# Tuning a minibinder against a DUF3237 protein

The target is a DUF3237 domain-containing protein from Clavicipitaceae: MPALEFDFRIAVALNPEPSRVESKIQKEIATVAAGQWSGSFGNGRVLAGGYDLGQARGFRPIRIVEGAFVLQTSDQPAAILEMRTRGSLSGPCDILDSLLGPGQSKDIDARQYGFRMFATVKTPDKRYAEIVNCGLWVASGMWSGEELIIDAYRVA

The starting design is a 79-residue minibinder: SSMVEKLVKAHVVLIGWIDPEDFPDVADALLEVFKENLPDKEDQEAFLERLKEDMKDNPEKKEEFEEFIKLIEEYIKEQ

The two are predicted to dock like this:
Amino acid sequence: MPALEFDFRIAVALNPEPSRVESKIQKEIATVAAGQWSGSFGNGRVLAGGYDLGQARGFRPIRIVEGAFVLQTSDQPAAILEMRTRGSLSGPCDILDSLLGPGQSKDIDARQYGFRMFATVKTPDKRYAEIVNCGLWVASGMWSGEELIIDAYRVA
Amino acid sequence: SSMVEKLVKAHVVLIGWIDPEDFPDVADALLEVFKENLPDKEDQEAFLERLKEDMKDNPEKKEEFEEFIKLIEEYIKEQ
Repeated sequence: MPALEFDFRIAVALNPEPSRVESKIQKEIATVAAGQWSGSFGNGRVLAGGYDLGQARGFRPIRIVEGAFVLQTSDQPAAILEMRTRGSLSGPCDILDSLLGPGQSKDIDARQYGFRMFATVKTPDKRYAEIVNCGLWVASGMWSGEELIIDAYRVA
Repeated sequence: SSMVEKLVKAHVVLIGWIDPEDFPDVADALLEVFKENLPDKEDQEAFLERLKEDMKDNPEKKEEFEEFIKLIEEYIKEQ
């Protein structure tokens, strides 16, 4: 196994009512209400306006997931970093239904499901671009209470 | 470090994290990320060669790696 080092975490609260996006395939979108992040290259808030999108694959107990999260740094002037994720959320159907329910506290043990992603971070801000724009992370997600926690590990 | 090397490492990590029972369902997502990041056939073949070497470091996941390699080989042939 390649050695991995934890790099940054985001913790987000999703709005309690997911929106359905009508398209050729059924999609659900949960928007970010608020959040925070911290890691090796900074810390700050996760702004409202991002999303986590899930797409069922037929009748399988798996969802293909994508996310976009807007990270604001705590420095002055603040930078805006765009984190994008892509991967899967898998597990027994009843576990996934419980995790994806609107606005509910989630006390399900993270070992009962798999939430695994690739992640990238991009920014036009020159203070951060050299650090993040060419990076690639792998990430795991879990719910802790009402927050979605995503831990990102830099591939280096 | 090239994009091929980074992407191989990321795929190796994710295949190692995914429970064997879930892997057949996740493999398509892994393949889609491969396709999106390596559009050139030369890079796709380089990825495959490197993945075959790097999988030796995780022998407990040999079957999952072989299944993913087969998916990549089939995709490359269809182009």

The site is a stretch of the target's β-strands and nearby loops. Binder helix 1 lies over the hydrophobic target residues L4, F118, L136, V138 and V155. Helix 2 also reaches target F118, along with I62, S88, R60 and R86.

All structures and binding effects here are computed, and none is measured. Each round makes replacements in the working design, the best so far, and is judged against it.

## Helix 1 and the loops beside it

Round 1 is K6V/V33I. Binder K6 hydrogen-bonds to the backbone of target C134, and binder V33 rests on target F118. The model suggests that the pair leaves affinity lower than before, so it is dropped. The variant cannot be placed reliably. Valine has no side-chain donor for that hydrogen bond, which may matter, but V33I could also be responsible.

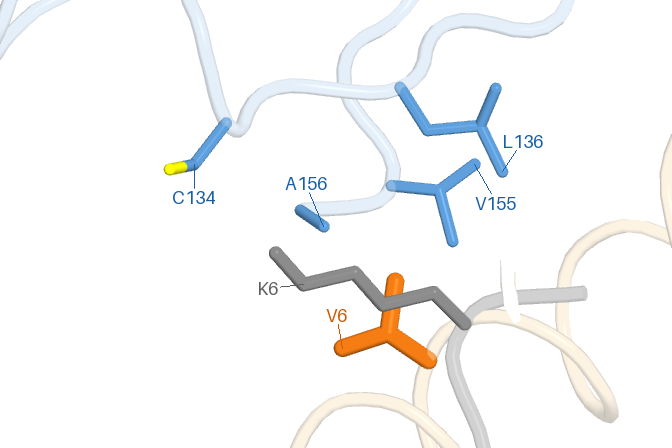
K6V near target C134, L136, V155 and A156, with the old side chain gray, the new one orange and target residues blue. Here and below, any dashes link polar atoms that lie close in one sampled model; the discussion ignores those that don't recur across predictions.

Round 2 is K9M/E32D. Binder K9 lies against target P2 and V155, while binder E32 grazes target R86. This variant is likely tighter in the prediction and becomes the working design. Both new residues keep the same partners. Methionine plausibly suits the nonpolar P2/V155 patch because it offers lysine's reach without the charge, though the two replacements are not separated.

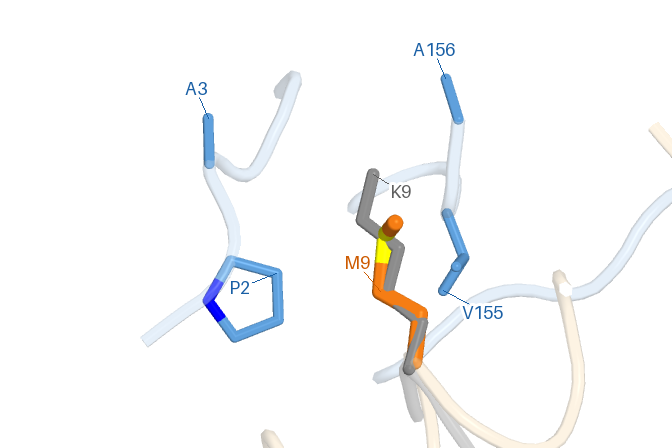
K9M beside target P2, A3, V155 and A156.

Round 3 is L7A/V26I/E36D. Binder L7 sits on target L136, V26 on target I62 and S88, and E36 forms a salt bridge with target R86. Our model suggests that the set hinders recognition of the target, and it is not kept. A7 hardly reaches L136, I26 trades I62 for target G87, and D36 retains the bridge. Binder D28 gains a bridge to target R57, but binder L14 loses target R116. Thinner packing may be the cost.

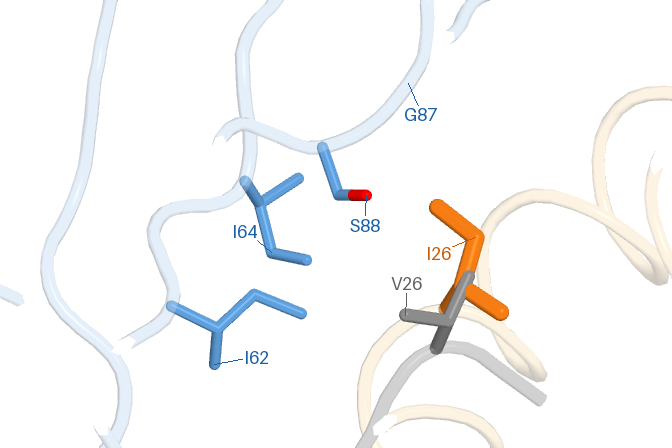
V26I among target I62, I64, G87 and S88.

Round 4 is L7K/G16Y. Binder L7 contacts target L136, and binder G16 only skims target M1. Versus the working design, the variant is predicted to bind more weakly, so we leave it. K7 still lies on L136 and Y16 now rests on M1. The contacts don't explain the loss.

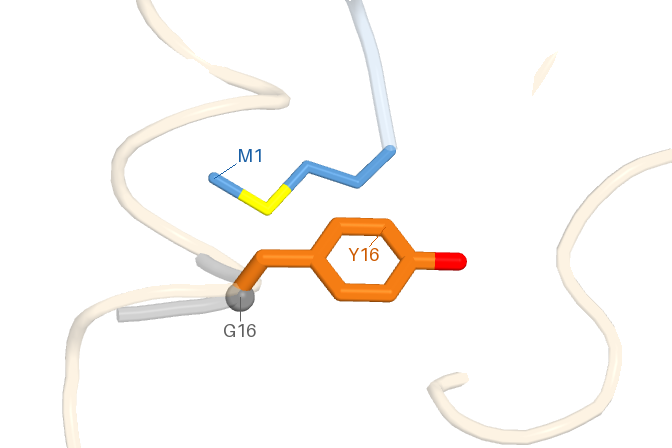
G16Y next to target M1.

Round 5 is L7A alone, shortening the binder side chain that covers target L136. The variant shows reduced binding in the model and is set aside. A7 makes only marginal contact, binder M3 moves onto L136, and binder K6 ends up near the like charge of target R154. In this background, lost packing and that repulsion could outweigh the help from M3.

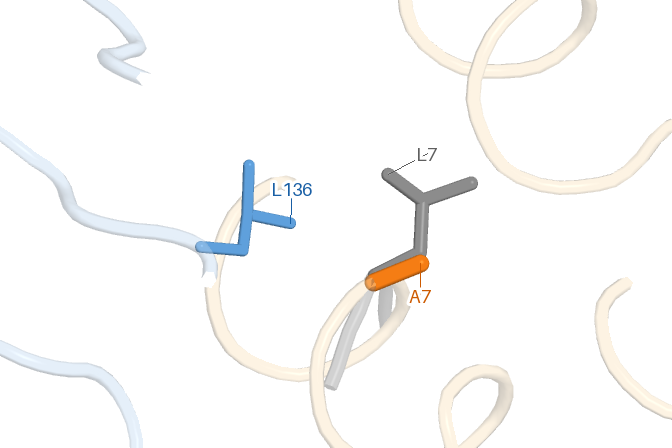
L7A beside target L136.

Round 6 is L7A/D28G. Binder L7 leans on target L136, and binder D28 just brushes target R57. The model suggests that affinity ends up far lower, and the pair is discarded. No dependable pose emerges. Since L7A alone costs less, D28G probably adds to the damage, perhaps because glycine loosens helix 2.

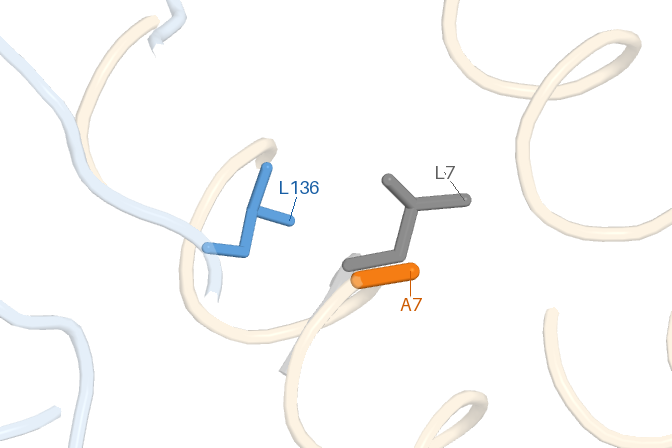
L7A with target L136.

## The surface around target F118

Round 7 is M9Y/V12L/L14Y. Binder M9 contacts target P2 and V155, V12 grazes target M1 and P2, and L14 lies over target R116, M117, F118 and V138. The prediction is a much looser binder, so the working design stays. The model finds no convincing placement. Enlarging three side chains on one helix may crowd the interface, but none can be singled out.

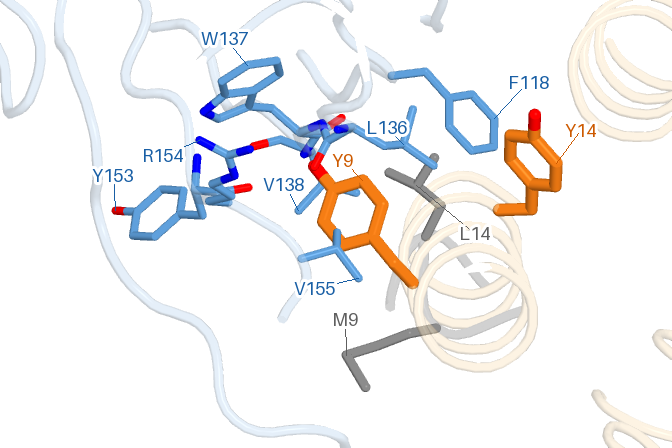
L14Y and M9Y laid onto the earlier design's pose, with target F118, L136, V138 and V155 among the residues drawn.

Round 8 is H11S/A29M. Binder H11 touches target F118, and binder A29 touches target I64. Our model suggests that the pair greatly enhances recognition, and it is carried forward. S11 nearly lets go of F118, while M29 stretches across target I64, R86, G87 and F118. Binder K6 picks up target L136, and binder D25 bridges to target R57 and packs against R60, although binder D22 loses its bridge to R60. Flexible methionine seems to fill space that alanine leaves empty, and the smaller serine may help make room.

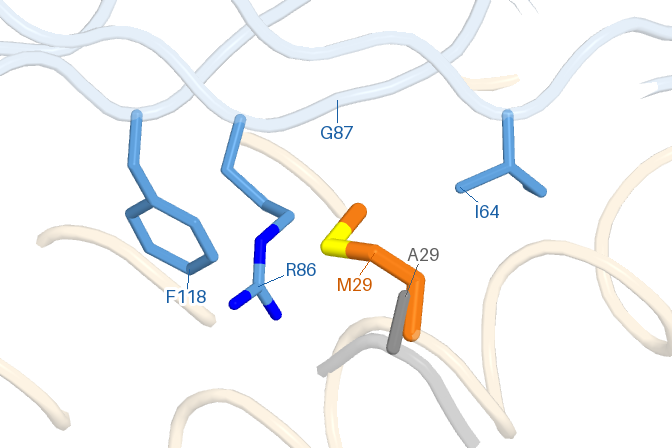
A29M among target I64, R86, G87 and F118.

Round 9 is L7I/L14I. Binder L7 now only skims target F118 and L136, while binder L14 spans target R116, M117, F118 and V138. Against the working design, the variant is expected to bind far more weakly and is rejected. I7 rests on L136, but I14 keeps only F118. Binder K6 loses L136, D25 its packing on target R60, and D28 its bridge to target R57. Isoleucine branches close to the backbone, which may spoil the reach from position 14.

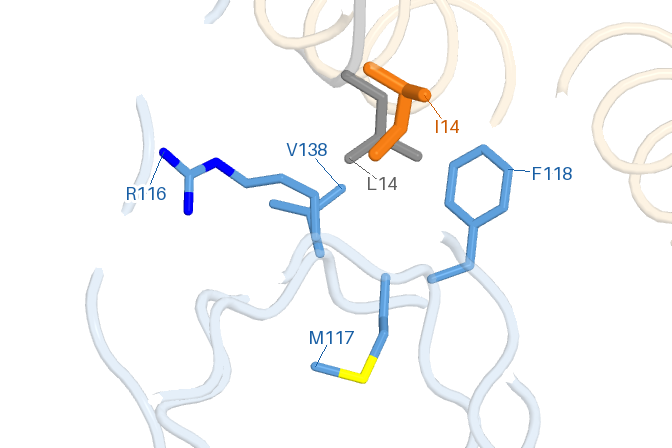
L14I against target R116, M117, F118 and V138.

Round 10 is A10E/D28A. Binder A10 nestles against target F118 and L136, and binder D28 pairs with target R57. The variant shows sharply reduced binding in the model and goes no further. Its position on the target is uncertain. A likely problem is forcing a carboxylate into a snug hydrophobic spot, though the acid facing R57 disappears too.

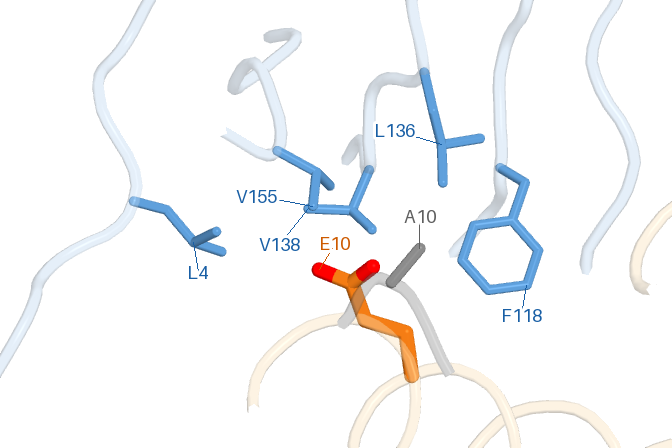
A10E near target L4, F118, L136, V138 and V155.

Round 11 is L14Y alone, replacing the binder leucine over target R116, M117, F118 and V138. The model suggests that it leaves affinity higher than before, and it joins the working design. Y14 packs against R116, M117 and F118, and hydrogen-bonds to the side chain of target S88 and the backbones of S88 and R116. Binder M3 gains target L136 and D32 bridges to target R86. Binder V13, W17 and D22 lose target V138, A139 and S90, respectively.

Tyrosine appears to suit a spot with a hydrophobic floor and a polar rim. The loss in round 7 therefore probably reflects the accompanying replacements or the earlier background.

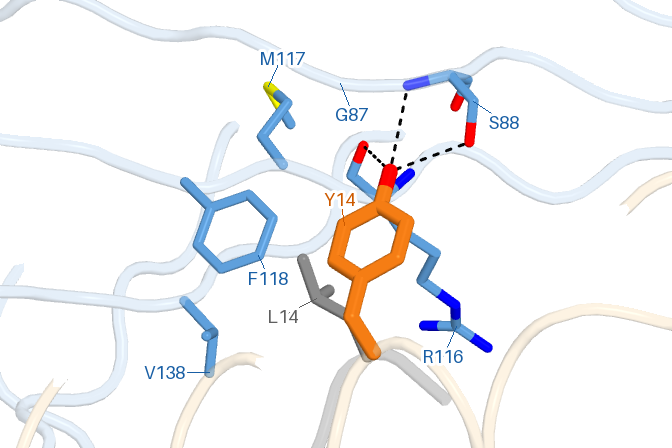
L14Y among target G87, S88, R116, M117, F118 and V138.

## Both helices across the sheet

Round 12 is L7A/A10P/Y14I. Binder L7 contacts target L136, A10 contacts target F118 and L136, and Y14 holds target S88 and R116 through F118. This binder is predicted to be much looser and is not adopted. The pose shifts: A7 has no stable partner, P10 moves to target V155 and A156, and I14 sits on F118 and L136. Binder K6 loses its bond to target C134. Despite some new contacts elsewhere, a proline in the helix and the missing tyrosine hydroxyl plausibly unseat the binder.

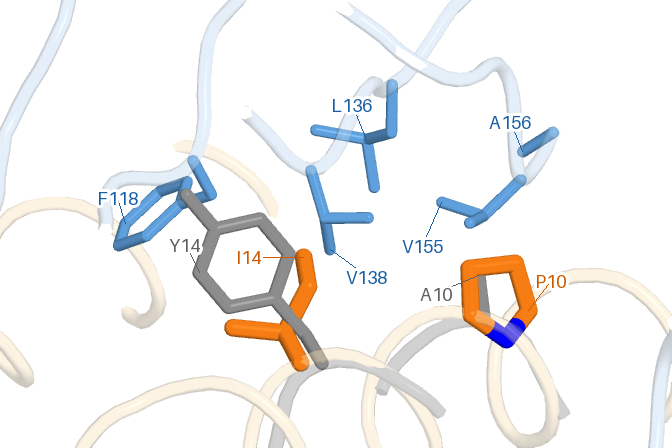
Y14I and A10P near target F118, L136, V138, V155 and A156, with the old binder laid onto the new pose.

Round 13 is Y14R/D22E. Binder Y14 packs and hydrogen-bonds around target S88, R116 and F118, and binder D22 touches target I62. Our model suggests that the pair severely hinders recognition, so Y14 and D22 remain. There is no trustworthy pose to inspect. Arginine would bring positive charge close to target R116 and remove the aromatic ring, a plausible cause, though D22E may contribute.

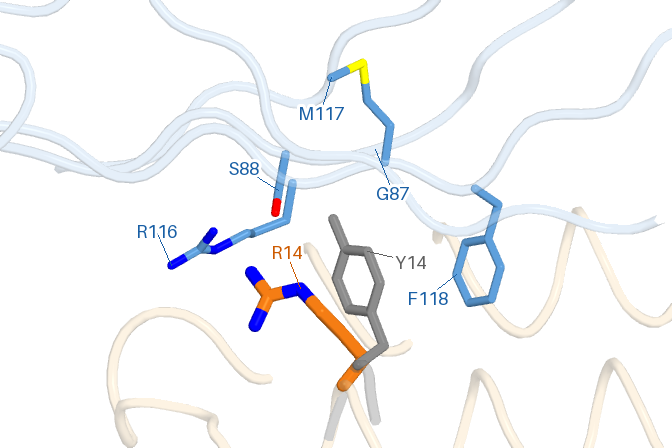
Y14R laid onto the earlier design's pose, near target G87, S88, R116, M117 and F118.

Round 14 is M9Y/A10P/L30E. Binder M9 lies on target P2 and V155, A10 on target F118 and L136, and L30 on F118. Compared with the working design, the modelled variant binds far more weakly and is dropped. It finds no clear seat on the target. Bulk at 9, a helix-disrupting proline at 10 and an acid against F118 are all suspects.

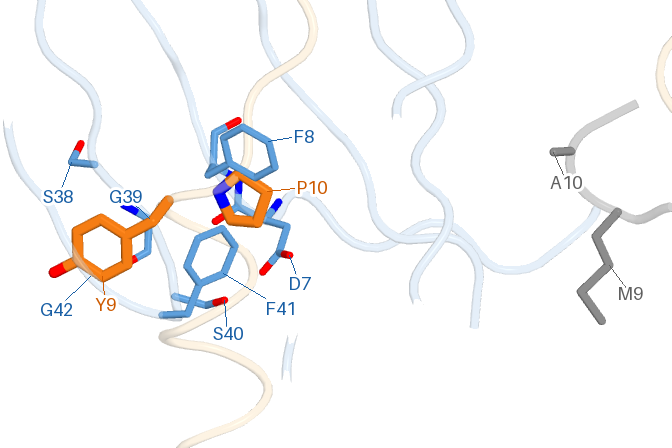
M9Y and A10P laid onto the earlier design's pose, with target D7, F8 and S38 through G42 drawn.

Round 15 is Y14V/W17Q/D25N. Binder Y14 engages target S88 and R116 through F118, and W17 covers target R116 and V138. Binder D25 bridges to target R57 and R60 and touches I62. The variant shows greatly reduced predicted binding and is discarded. The model cannot settle on a pose, perhaps because two aromatic rings and a paired charge vanish together.

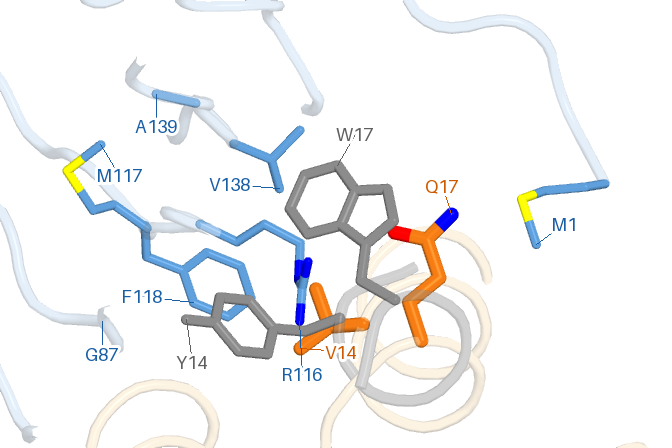
Y14V and W17Q near target M1, G87, R116, M117, F118, V138 and A139.

Round 16 is L7A/L30H/E36D. Binder L7 rests on target L136, L30 on target F118, and E36 pairs with target R86. The model suggests that the set leaves affinity higher, and it becomes the working design. A7 only grazes L136, H30 stays on F118, and D36 keeps the bridge. Binder V13 gains target V138 and V155, and W17 regains target A139. Binder K6 loses L136, Y14 its bond to the target S88 backbone, and D25 its bridge to target R57.

Helix 1 may be settling differently, with histidine's ring suiting F118. No single replacement earns the credit, and since L7A alone hurts the prediction in round 5, its effect may depend on context.

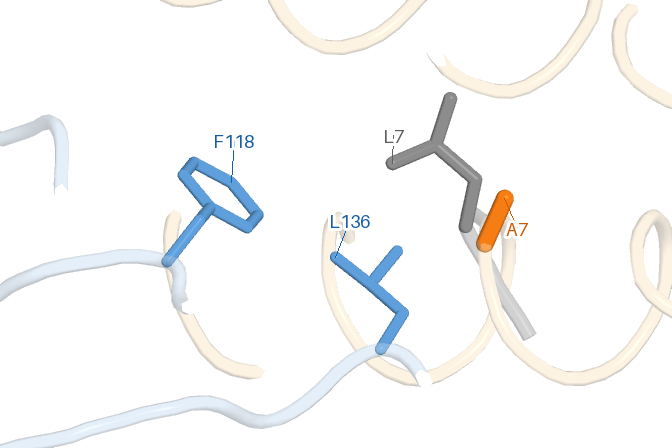
L7A near target F118 and L136.

## The whole interface

The best design overall carries L7A/K9M/H11S/L14Y/A29M/L30H/E32D/E36D. It has a confidently modelled interface and is predicted to bind far better than the start.

Its sequence is: SSMVEKAVMASVVYIGWIDPEDFPDVADMHLDVFKDNLPDKEDQEAFLERLKEDMKDNPEKKEEFEEFIKLIEEYIKEQ

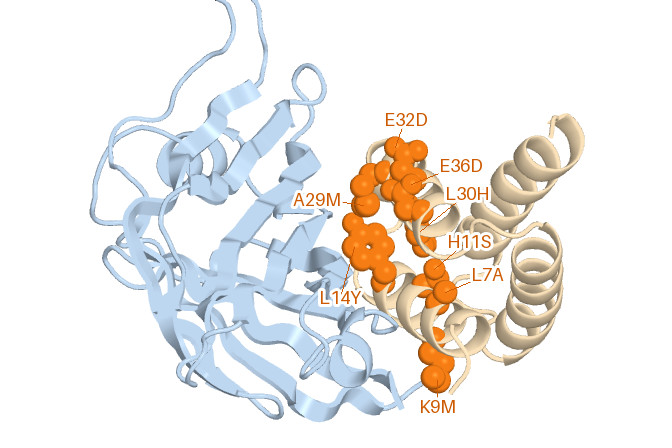
The final complex, target pale blue and binder pale orange, with side chains that differ from the start as orange spheres.

The predictions favor surrounding target F118 with binder side chains of complementary shape: small alanine at 10, tyrosine at 14, long methionine at 29, and uncharged packing from H30 and V33. Tyrosine has the clearest individual support, and its hydroxyl can reach target S88. Binder M9, V13 and W17 extend the hydrophobic cover over target P2, L4, V138 and V155.

Around the edge, the favored design keeps binder K6 for the target C134 backbone, acids at 22 and 25 for target R60, and an acid at 36 for target R86. Binder position 7 can be small, at least in the final setting.

The predictions argue against proline or glutamate at binder position 10, isoleucine, valine or arginine at 14, tyrosine at 9, glutamate at 30, and removing the acid at 28. All of these come from combined replacements, so treat them as cautions about those positions, with the individual costs unknown.